Engineer: The target is the phosphocarrier protein HPr from Planctomycetota: MAKETVTCEVTVINEQGLHLRPADALVQLAQKFDADIELLHDGACCDAKSILDVMALGAGPGAQLVIQARGFDAKRAVDLLASAFQEGFDQVFSDNADGCDEVGTG

The starting nanobody, numbered sequentially along its chain, is: QVQLQESGGGVVGPGGSLRLACAFSGRTDGVKVAAWFRQTPGEERDFVAAISWDDGETSYGDFVEGRFTITRDNAKNTVNLQMNFLKPEDTADYYCAAVARTSSGDNYIYWGQGTQVTVSS

The two are predicted to dock like this:
Amino acid sequence: MAKETVTCEVTVINEQGLHLRPADALVQLAQKFDADIELLHDGACCDAKSILDVMALGAGPGAQLVIQARGFDAKRAVDLLASAFQEGFDQVFSDNADGCDEVGTG
Amino acid sequence: QVQLQESGGGVVGPGGSLRLACAFSGRTDGVKVAAWFRQTPGEERDFVAAISWDDGETSYGDFVEGRFTITRDNAKNTVNLQMNFLKPEDTADYYCAAVARTSSGDNYIYWGQGTQVTVSS
């Protein structure tokens, strides 16, 4: 199938940076998608589905990252991850993210 | 600059318990997070558990389902994995890993040699 790479710039808003708690939330969310998902920071690239890779990025508060995804569900993955970055990974429905109406919080 | 040595693997029956230990040596003051992974032959390594070195926050892989507990002892430079209610599918080589900042400021991932856990059916 023809698949395009989807990208989105995001910022780490967590005051302690992308430390273990938000890194874990990021990885758990990324693992729900079939797409290949990478995070880019300061020329380094990591697998968003690998907790050690994400922790090794060393992304501090205010760090600018690029989410890059390829696959059937890449657009959904990027949209959901970008939203999670904006919220600082405080709340994520891990079981039913596909069925949640994120637009309904107006 | 960090060396990791696992211990505590062995053979147990289903429902049994094991406690794995990982000792850090070398330049350990840069350790940021420690973790356990596991691997069966022909498969990629699966994430088991992680613990933040400075504040003790933890994370677990989905398959753990509350059965394992990772702990740290900063004074002894060790991290432990208590495994309860073991199932045959937990049979694997278990690897300790760490992310540590070097003197140059870079973060590196360090791995131990592994310790075998076998849960007989």
């Amino acid at each position: 199938m023809a698949k395009e790479t989807v990208t989105c710039e995001v910022t780490v808003i967590n005051e302690q940076g992308l430390h273990l708690r938000p890194a874990d939330a990021l990885v758990q969310l990324a693992q729900k998608f079939d797409a290949d998902i990478e995070l880019l920071h300061d020329g380094a690239c990591c697998d968003a589905k690998s907790i050690l890779d994400v922790m090794a990025l060393g992304a501090g508060p205010g760090a600018q990252l690029v989410i890059q995804a390829r696959g059937f569900d890449a657009k959904r993955a990027v949209d959901l991850l970008a939203s999670a970055f904006q919220e600082g990974f405080d709340q994520v429905f891990s079981d039913n993210a596909d069925g949640c109406d994120e637009v309904g919080t107006g | 600059q960090v060396q990791l040595q696992e211990s505590g693997g062995g053979v147990v029956g289903p429902g049994g318990s094991l406690r794995l230990a990982c000792a850090f040596s070398g330049r350990t003051d840069g350790v940021k997070v420690a973790a356990w992974f596991r691997q069966t032959p022909g498969e990629e390594r699966d994430f088991v558990a992680a613990i933040s070195w400075d504040d003790g926050e933890t994370s677990y892989g989905d398959f753990v389902e509350g059965r394992f507990t990772i702990t740290r002892d900063n004074a002894k430079n060790t991290v432990n994995l208590q495994m309860n209610f073991l199932k045959p599918e937990d049979t694997a080589d278990y690897y300790c890993a760490a992310v540590a900042r070097t003197s140059s400021g870079d973060n590196y991932i360090y791995w131990g040699q592994g310790t075998q856990v076998t849960v007989s059916s």

Analyst: All structures and binding effects here are computed predictions, not measurements.

Engineer: What does Asp55Leu + Ala97Val + Ile109Leu do to the binder?

Analyst: It is predicted to bind more weakly, so the starting design remains the parent. In CDR3, Val97 sits against target Leu52, which alanine only grazed. However, Ile109 reached both target Leu52 and Ala56, and the differently branched leucine keeps only Leu52. Binder Leu55, in CDR2, merely brushes target Gln16 and His19. The lost Ala56 contact may contribute, but the mutations cannot be judged separately.

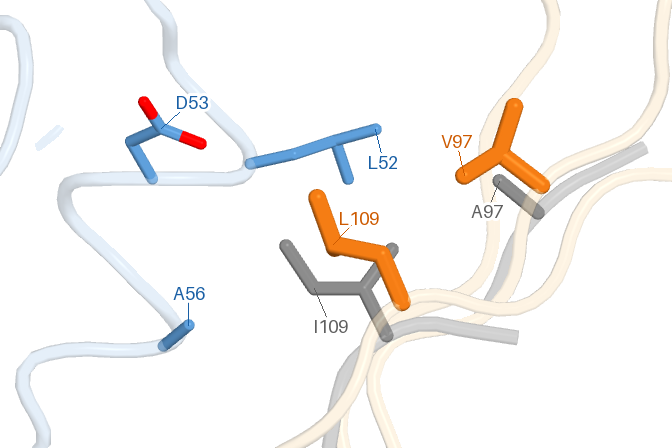
Ile109Leu + Ala97Val beside target Leu52, Asp53 and Ala56, with old side chains gray, new ones orange and target residues blue. Here and below, any dashes link polar atoms that lie close in one sampled model; a bond that most other predictions lack is treated as absent in the text.

Engineer: What about Ser52Asp + Asn107Tyr + Tyr108Ala?

Analyst: This design is predicted to bind more tightly and becomes the parent. In CDR3, Asn107 made a hydrogen bond to the backbone of target Ala56. Tyrosine gives that up and lies against target Ala56 and Gly58, small residues that plausibly leave room for a flat ring. Asp52, in CDR2, touches target Leu20 as serine did, and binder position 108 has no lasting contact before or after. The ring is an appealing explanation, though the gain belongs to the whole set.

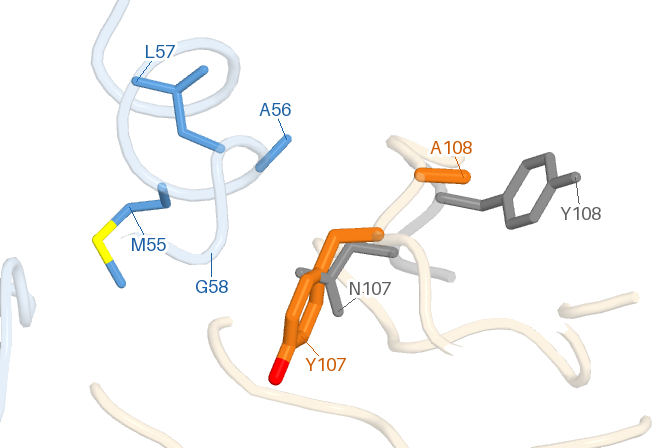
Asn107Tyr + Tyr108Ala with target Met55, Ala56 and Gly58.

Engineer: On that parent, how does Val33Ile + Asp52Glu + Ile109Val fare?

Analyst: It comes out behind in the prediction. Ile33, in CDR1, adds target Leu20 to valine's contact with target Met55. Glu52 stays on Leu20, and binder Glu57 gains a hydrogen bond to target His19. Meanwhile, the shorter Val109 holds target Leu52 but loses Ala56. New contacts do not necessarily add up to a better design.

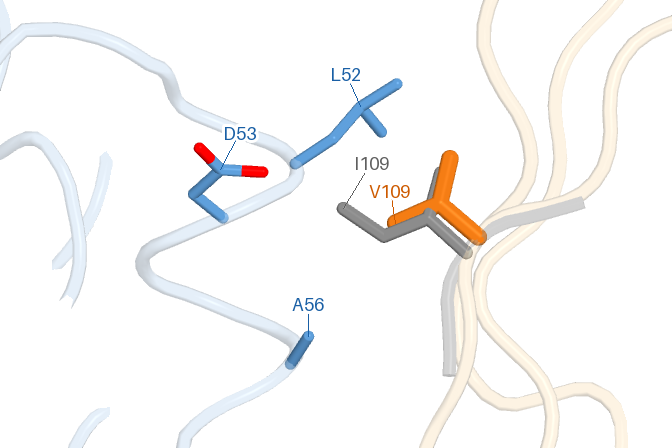
Ile109Val near target Leu52, Asp53 and Ala56.

Engineer: And Asp52Gln + Tyr107His + Ile109Phe?

Analyst: That is expected to be a much weaker binder. It has no reliable placement on the target, so the new contacts are unknown. In the parent, these positions cover target Leu20, Leu52, Ala56 and Gly58, so several parts of the interface could be disturbed at once.

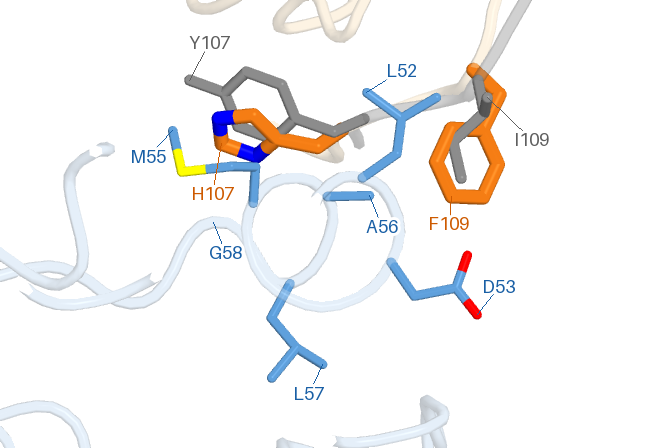
Ile109Phe + Tyr107His with target Leu52, Ala56 and Gly58.

Engineer: What happens with Lys32Arg + Glu57Met + Ser59Asn?

Analyst: The set is expected to reduce affinity sharply. Lys32, in CDR1, rested against target Met55, and arginine loses that contact. In CDR2, Met57 leans on target Arg21, which glutamate only skimmed, but it removes a negative charge near that positive side chain. Asn59 preserves serine's hydrogen bond to target Asp24 while losing target Leu20. Any of these losses might matter.

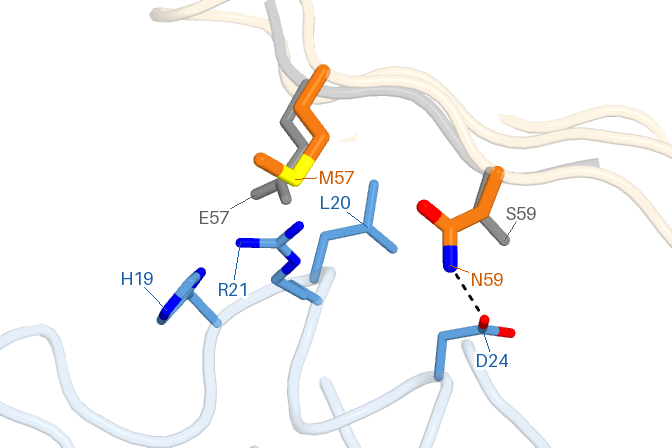
Ser59Asn + Glu57Met beside target Leu20, Arg21 and Asp24.

Engineer: How about Asp52Arg + Ser59Ala + Ala97Asp?

Analyst: It is predicted to be very damaging, and no trustworthy bound structure emerges. Judging from the parent, Ala59 removes the hydroxyl that bonds to target Asp24, Arg52 reverses a charge beside target Leu20, and Asp97 puts a carboxylate near the hydrophobic target Leu52. Each is a plausible cost.

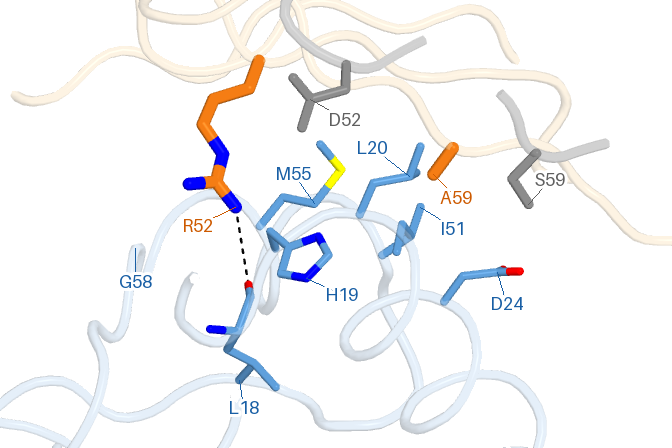
Ser59Ala + Asp52Arg with target His19, Leu20 and Asp24.

Engineer: What does Val99Ile + Tyr107Ile + Ile109Ser do in CDR3?

Analyst: The design falls far behind in the prediction, with its position on the target unresolved. The parent's Val99 nestles among target Leu52, Met55 and Ala56, and binder Tyr107 and Ile109 also meet Ala56. Losing the ring and introducing a small polar serine may leave this nonpolar patch poorly covered.

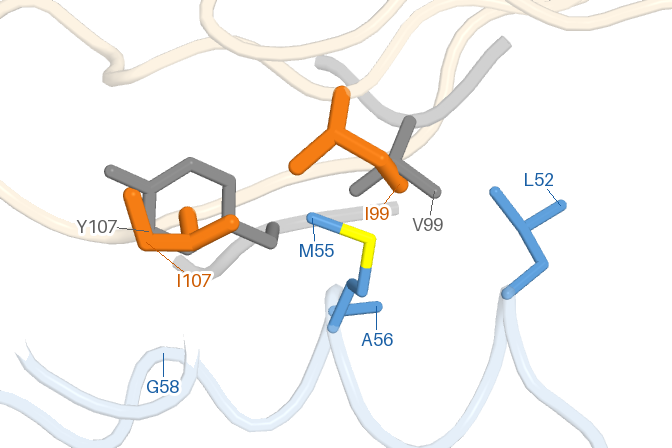
Val99Ile + Tyr107Ile with target Leu52, Met55, Ala56 and Gly58.

Engineer: And Asp52Asn + Ala97Ser + Ile109Leu?

Analyst: This one is predicted to bind much more weakly. The changes are chemically modest: a charge removed beside target Leu20, a hydroxyl added near target Leu52, and a branch moved beside target Leu52 and Ala56. Without a dependable model of the complex, contacts cannot explain so large a drop.

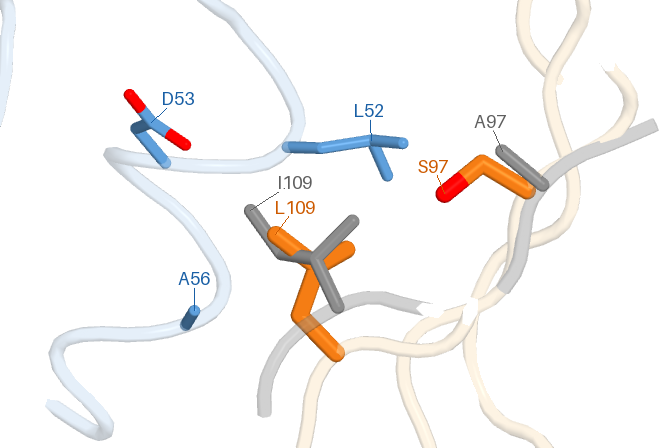
Ile109Leu + Ala97Ser with target Leu52, Asp53 and Ala56.

Engineer: Where does Ile51Met + Asp52Met + Val99Ile land?

Analyst: Far behind the parent in the prediction, again with an uncertain binding geometry. Binder Ile51 only grazed target Leu20, while binder Asp52 sat against it. Ile99 adds bulk where valine already met target Leu52, Met55 and Ala56. Which change matters is unclear.

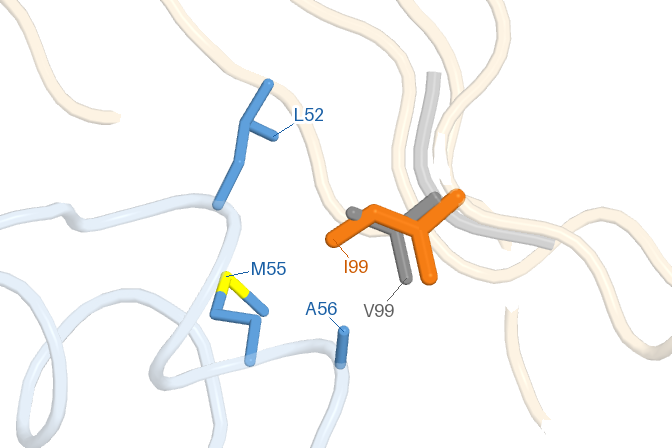
Val99Ile with target Leu52, Met55 and Ala56.

Engineer: What about Ala97Pro + Val99Ile + Tyr107Phe?

Analyst: It is expected to be a weaker binder, and the contacts do not show why. Pro97 meets target Leu52 more fully than alanine did, Ile99 keeps valine's partners, and Phe107 covers target Ala56 and Gly58 like tyrosine. Proline might strain the backbone at the base of CDR3, but that is conjecture.

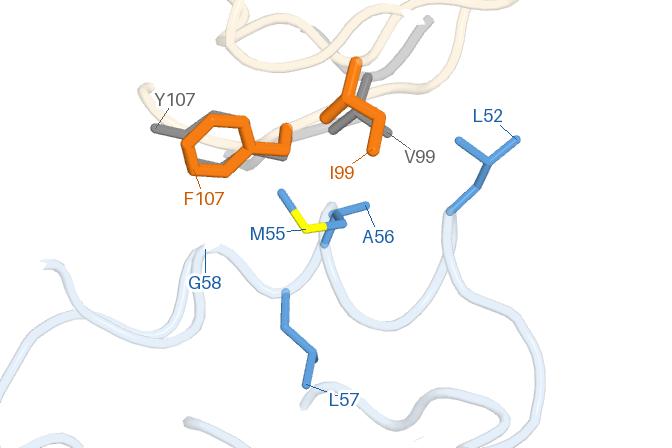
Val99Ile + Tyr107Phe beside target Leu52, Met55, Ala56 and Gly58.

Engineer: How does Thr58Trp + Ser59Tyr + Val99Met do?

Analyst: The mutations are expected to reduce affinity greatly, and the binder cannot be placed with confidence. All three enlarge a side chain. Thr58 hardly reached target Leu20, but Ser59 bonded to target Asp24 and Val99 fitted against the helix carrying target Leu52 and Met55. Crowding at those close contacts is a reasonable guess.

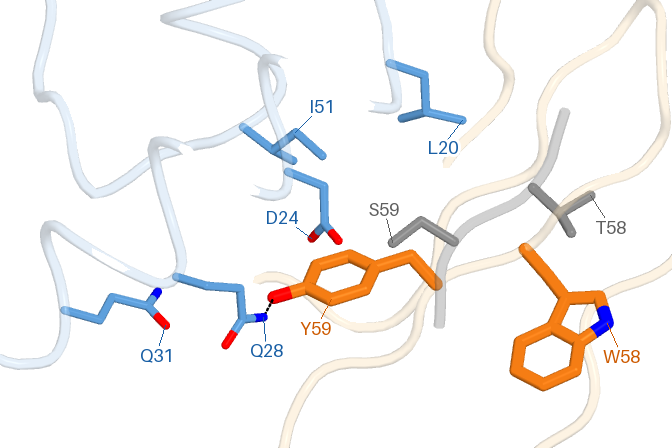
Ser59Tyr + Thr58Trp with target Leu20, Asp24 and Gln28.

Engineer: And Ile51Arg + Asp52Ile + Tyr107Arg?

Analyst: That design is predicted to bind far more weakly, which its contacts leave unexplained. Binder positions 51 and 52 meet target Leu20 much as before. Arg107 retains target Ala56 and Gly58 and adds a hydrogen bond to the backbone of target Met55, while binder Glu57 gains one to target His19. Such bonds may not repay the cost of taking charged groups out of water.

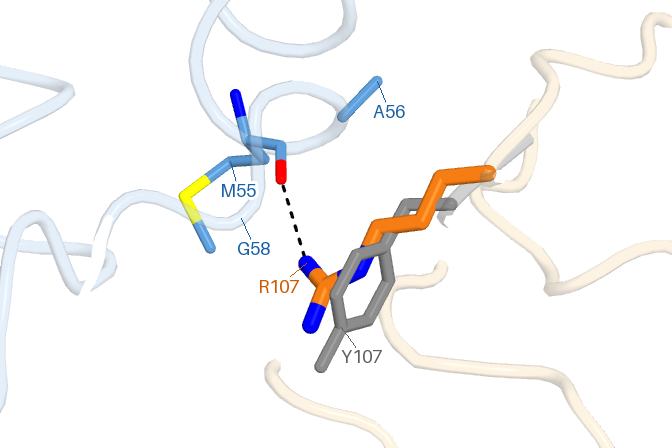
Tyr107Arg near target Met55, Ala56 and Gly58.

Engineer: What does Val33Met + Glu57Asp + Ser103Ala do?

Analyst: It is expected to enhance affinity, and this design becomes the parent. Val33 touched target Met55, and the longer, flexible methionine also reaches target Leu52. Asp57 forms a salt bridge with target Arg21, where glutamate made only glancing contact. Binder position 103 has no steady contact either way. Elsewhere, binder Asp52 gains a hydrogen bond to the backbone of target Leu20, and binder Ala97 settles against target Leu52. Fuller nonpolar packing and charge pairing could both contribute.

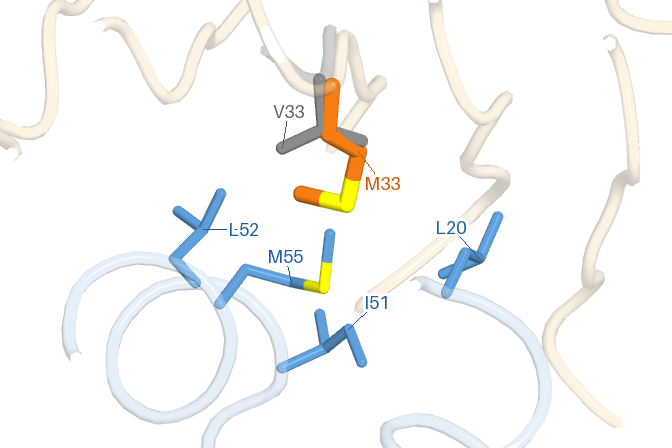
Val33Met among target Leu20, Ile51, Leu52 and Met55.

Engineer: From there, what about Ala50Gly + Asp52Lys + Ile109Val?

Analyst: The combination is predicted to be highly damaging and yields no credible bound arrangement. Gly50 removes a methyl group that rested on target Leu20. Lysine's side chain cannot accept a hydrogen bond as Asp52 presumably does from that residue's backbone. Val109 shortens a side chain that spanned target Leu52 and Ala56. These are only possible causes.

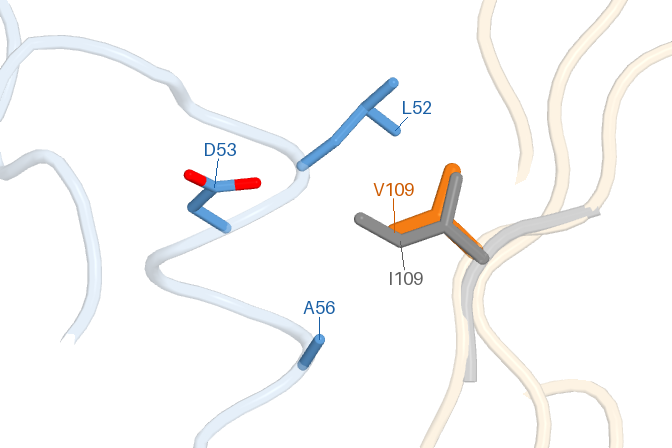
Ile109Val with target Leu52, Asp53 and Ala56, the variant overlaid on the parent's pose.

Engineer: How does Ser59Thr + Tyr107Phe + Ile109Pro compare?

Analyst: It is predicted to be tolerated, about level with the parent, which is retained. Thr59 keeps the hydrogen bond to target Asp24 and adds contact with target Leu20. Phe107 still covers target Ala56 and Gly58, suggesting that tyrosine's hydroxyl is dispensable. Pro109 holds target Leu52 but loses Ala56, so that loss does not always set a design back, although the other mutations may compensate here.

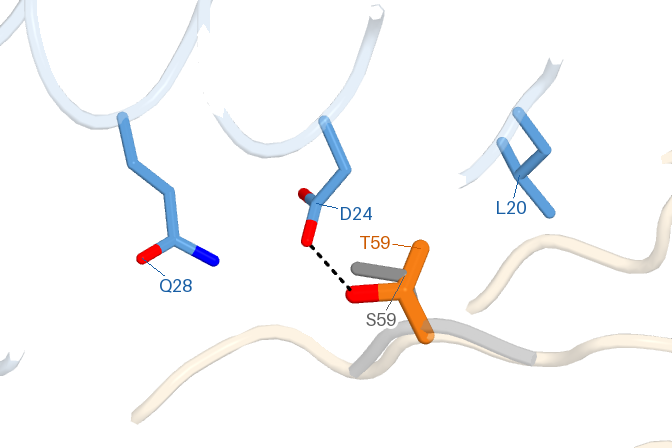
Ser59Thr beside target Leu20, Asp24 and Gln28.

Engineer: What happens with Lys32Tyr + Met33Tyr + Asp57Ser?

Analyst: A much weaker binder is expected, with no well-defined complex. Ser57 lacks the charge for the salt bridge to target Arg21. Two rigid rings also replace flexible chains, Lys32 on target Met55 and Met33 on target Leu52 and Met55, and they may fit that surface less easily.

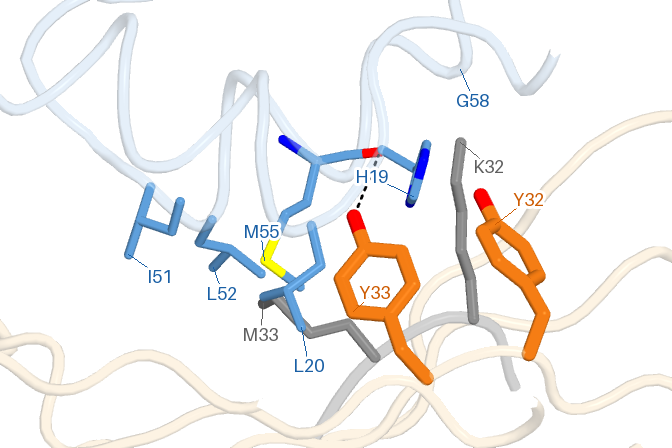
Met33Tyr + Lys32Tyr with target Leu20, Leu52 and Met55.

Engineer: And Ile51Tyr + Asp52Gln + Tyr107Asp?

Analyst: It comes out far behind in the prediction. Tyr51 loses isoleucine's faint contact with target Leu20. Gln52 keeps the hydrogen bond to that residue's backbone and adds one to target His19. However, Asp107 holds only target Ala56, giving up Gly58, and binder Lys32 comes away from target Met55. Exchanging a ring for a charge on this nonpolar surface may outweigh the added bond.

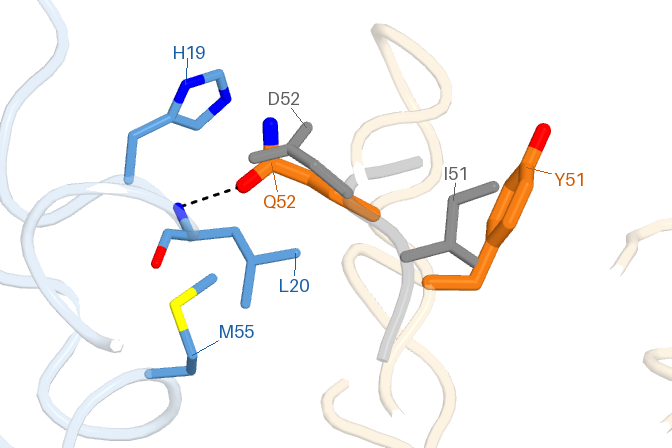
Asp52Gln + Ile51Tyr near target His19, Leu20 and Met55.

Engineer: Which design is best overall?

Analyst: The one carrying Val33Met + Ser52Asp + Glu57Asp + Ser103Ala + Asn107Tyr + Tyr108Ala. It is predicted to bind far more tightly than the start, with moderate confidence in its modelled interface.

Its sequence is: QVQLQESGGGVVGPGGSLRLACAFSGRTDGVKMAAWFRQTPGEERDFVAAIDWDDGDTSYGDFVEGRFTITRDNAKNTVNLQMNFLKPEDTADYYCAAVARTASGDYAIYWGQGTQVTVSS

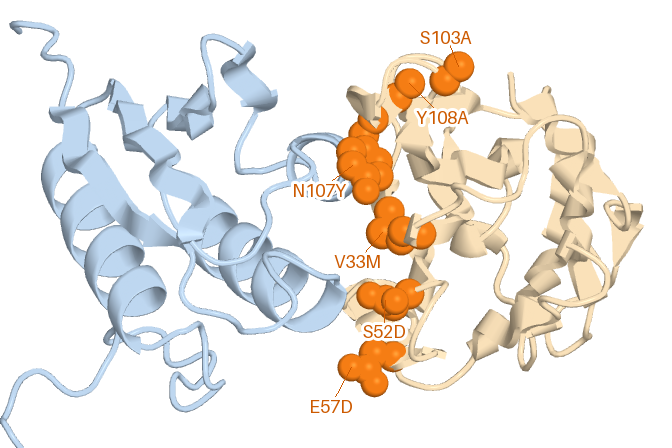
The whole final complex, with the target pale blue, the binder pale orange and side chains that differ from the start as orange spheres.

Engineer: So what does this target want from a binder?

Analyst: The predictions favor nonpolar cover over target Leu52, Met55 and Ala56. Binder Met33, Ala97, Val99 and Ile109 supply it, together with Lys32 and framework Phe37 and Trp111, while framework Phe47 meets target Ile51. At binder position 107, they favor a tyrosine or phenylalanine ring across target Ala56 and Gly58.

Around target Leu20, they favor short CDR2 side chains: Ala50 for packing, Asp52 for the backbone hydrogen bond, Asp57 to pair with target Arg21, and serine or threonine at 59 to bond with target Asp24.

They argue against replacing binder Asp52, since every design that does so falls behind. The same holds for enlarging Val99, making position 97 polar, or putting a charge at 107. Because the mutations always come in groups, these preferences are inferred from combinations, and none is established for a single residue.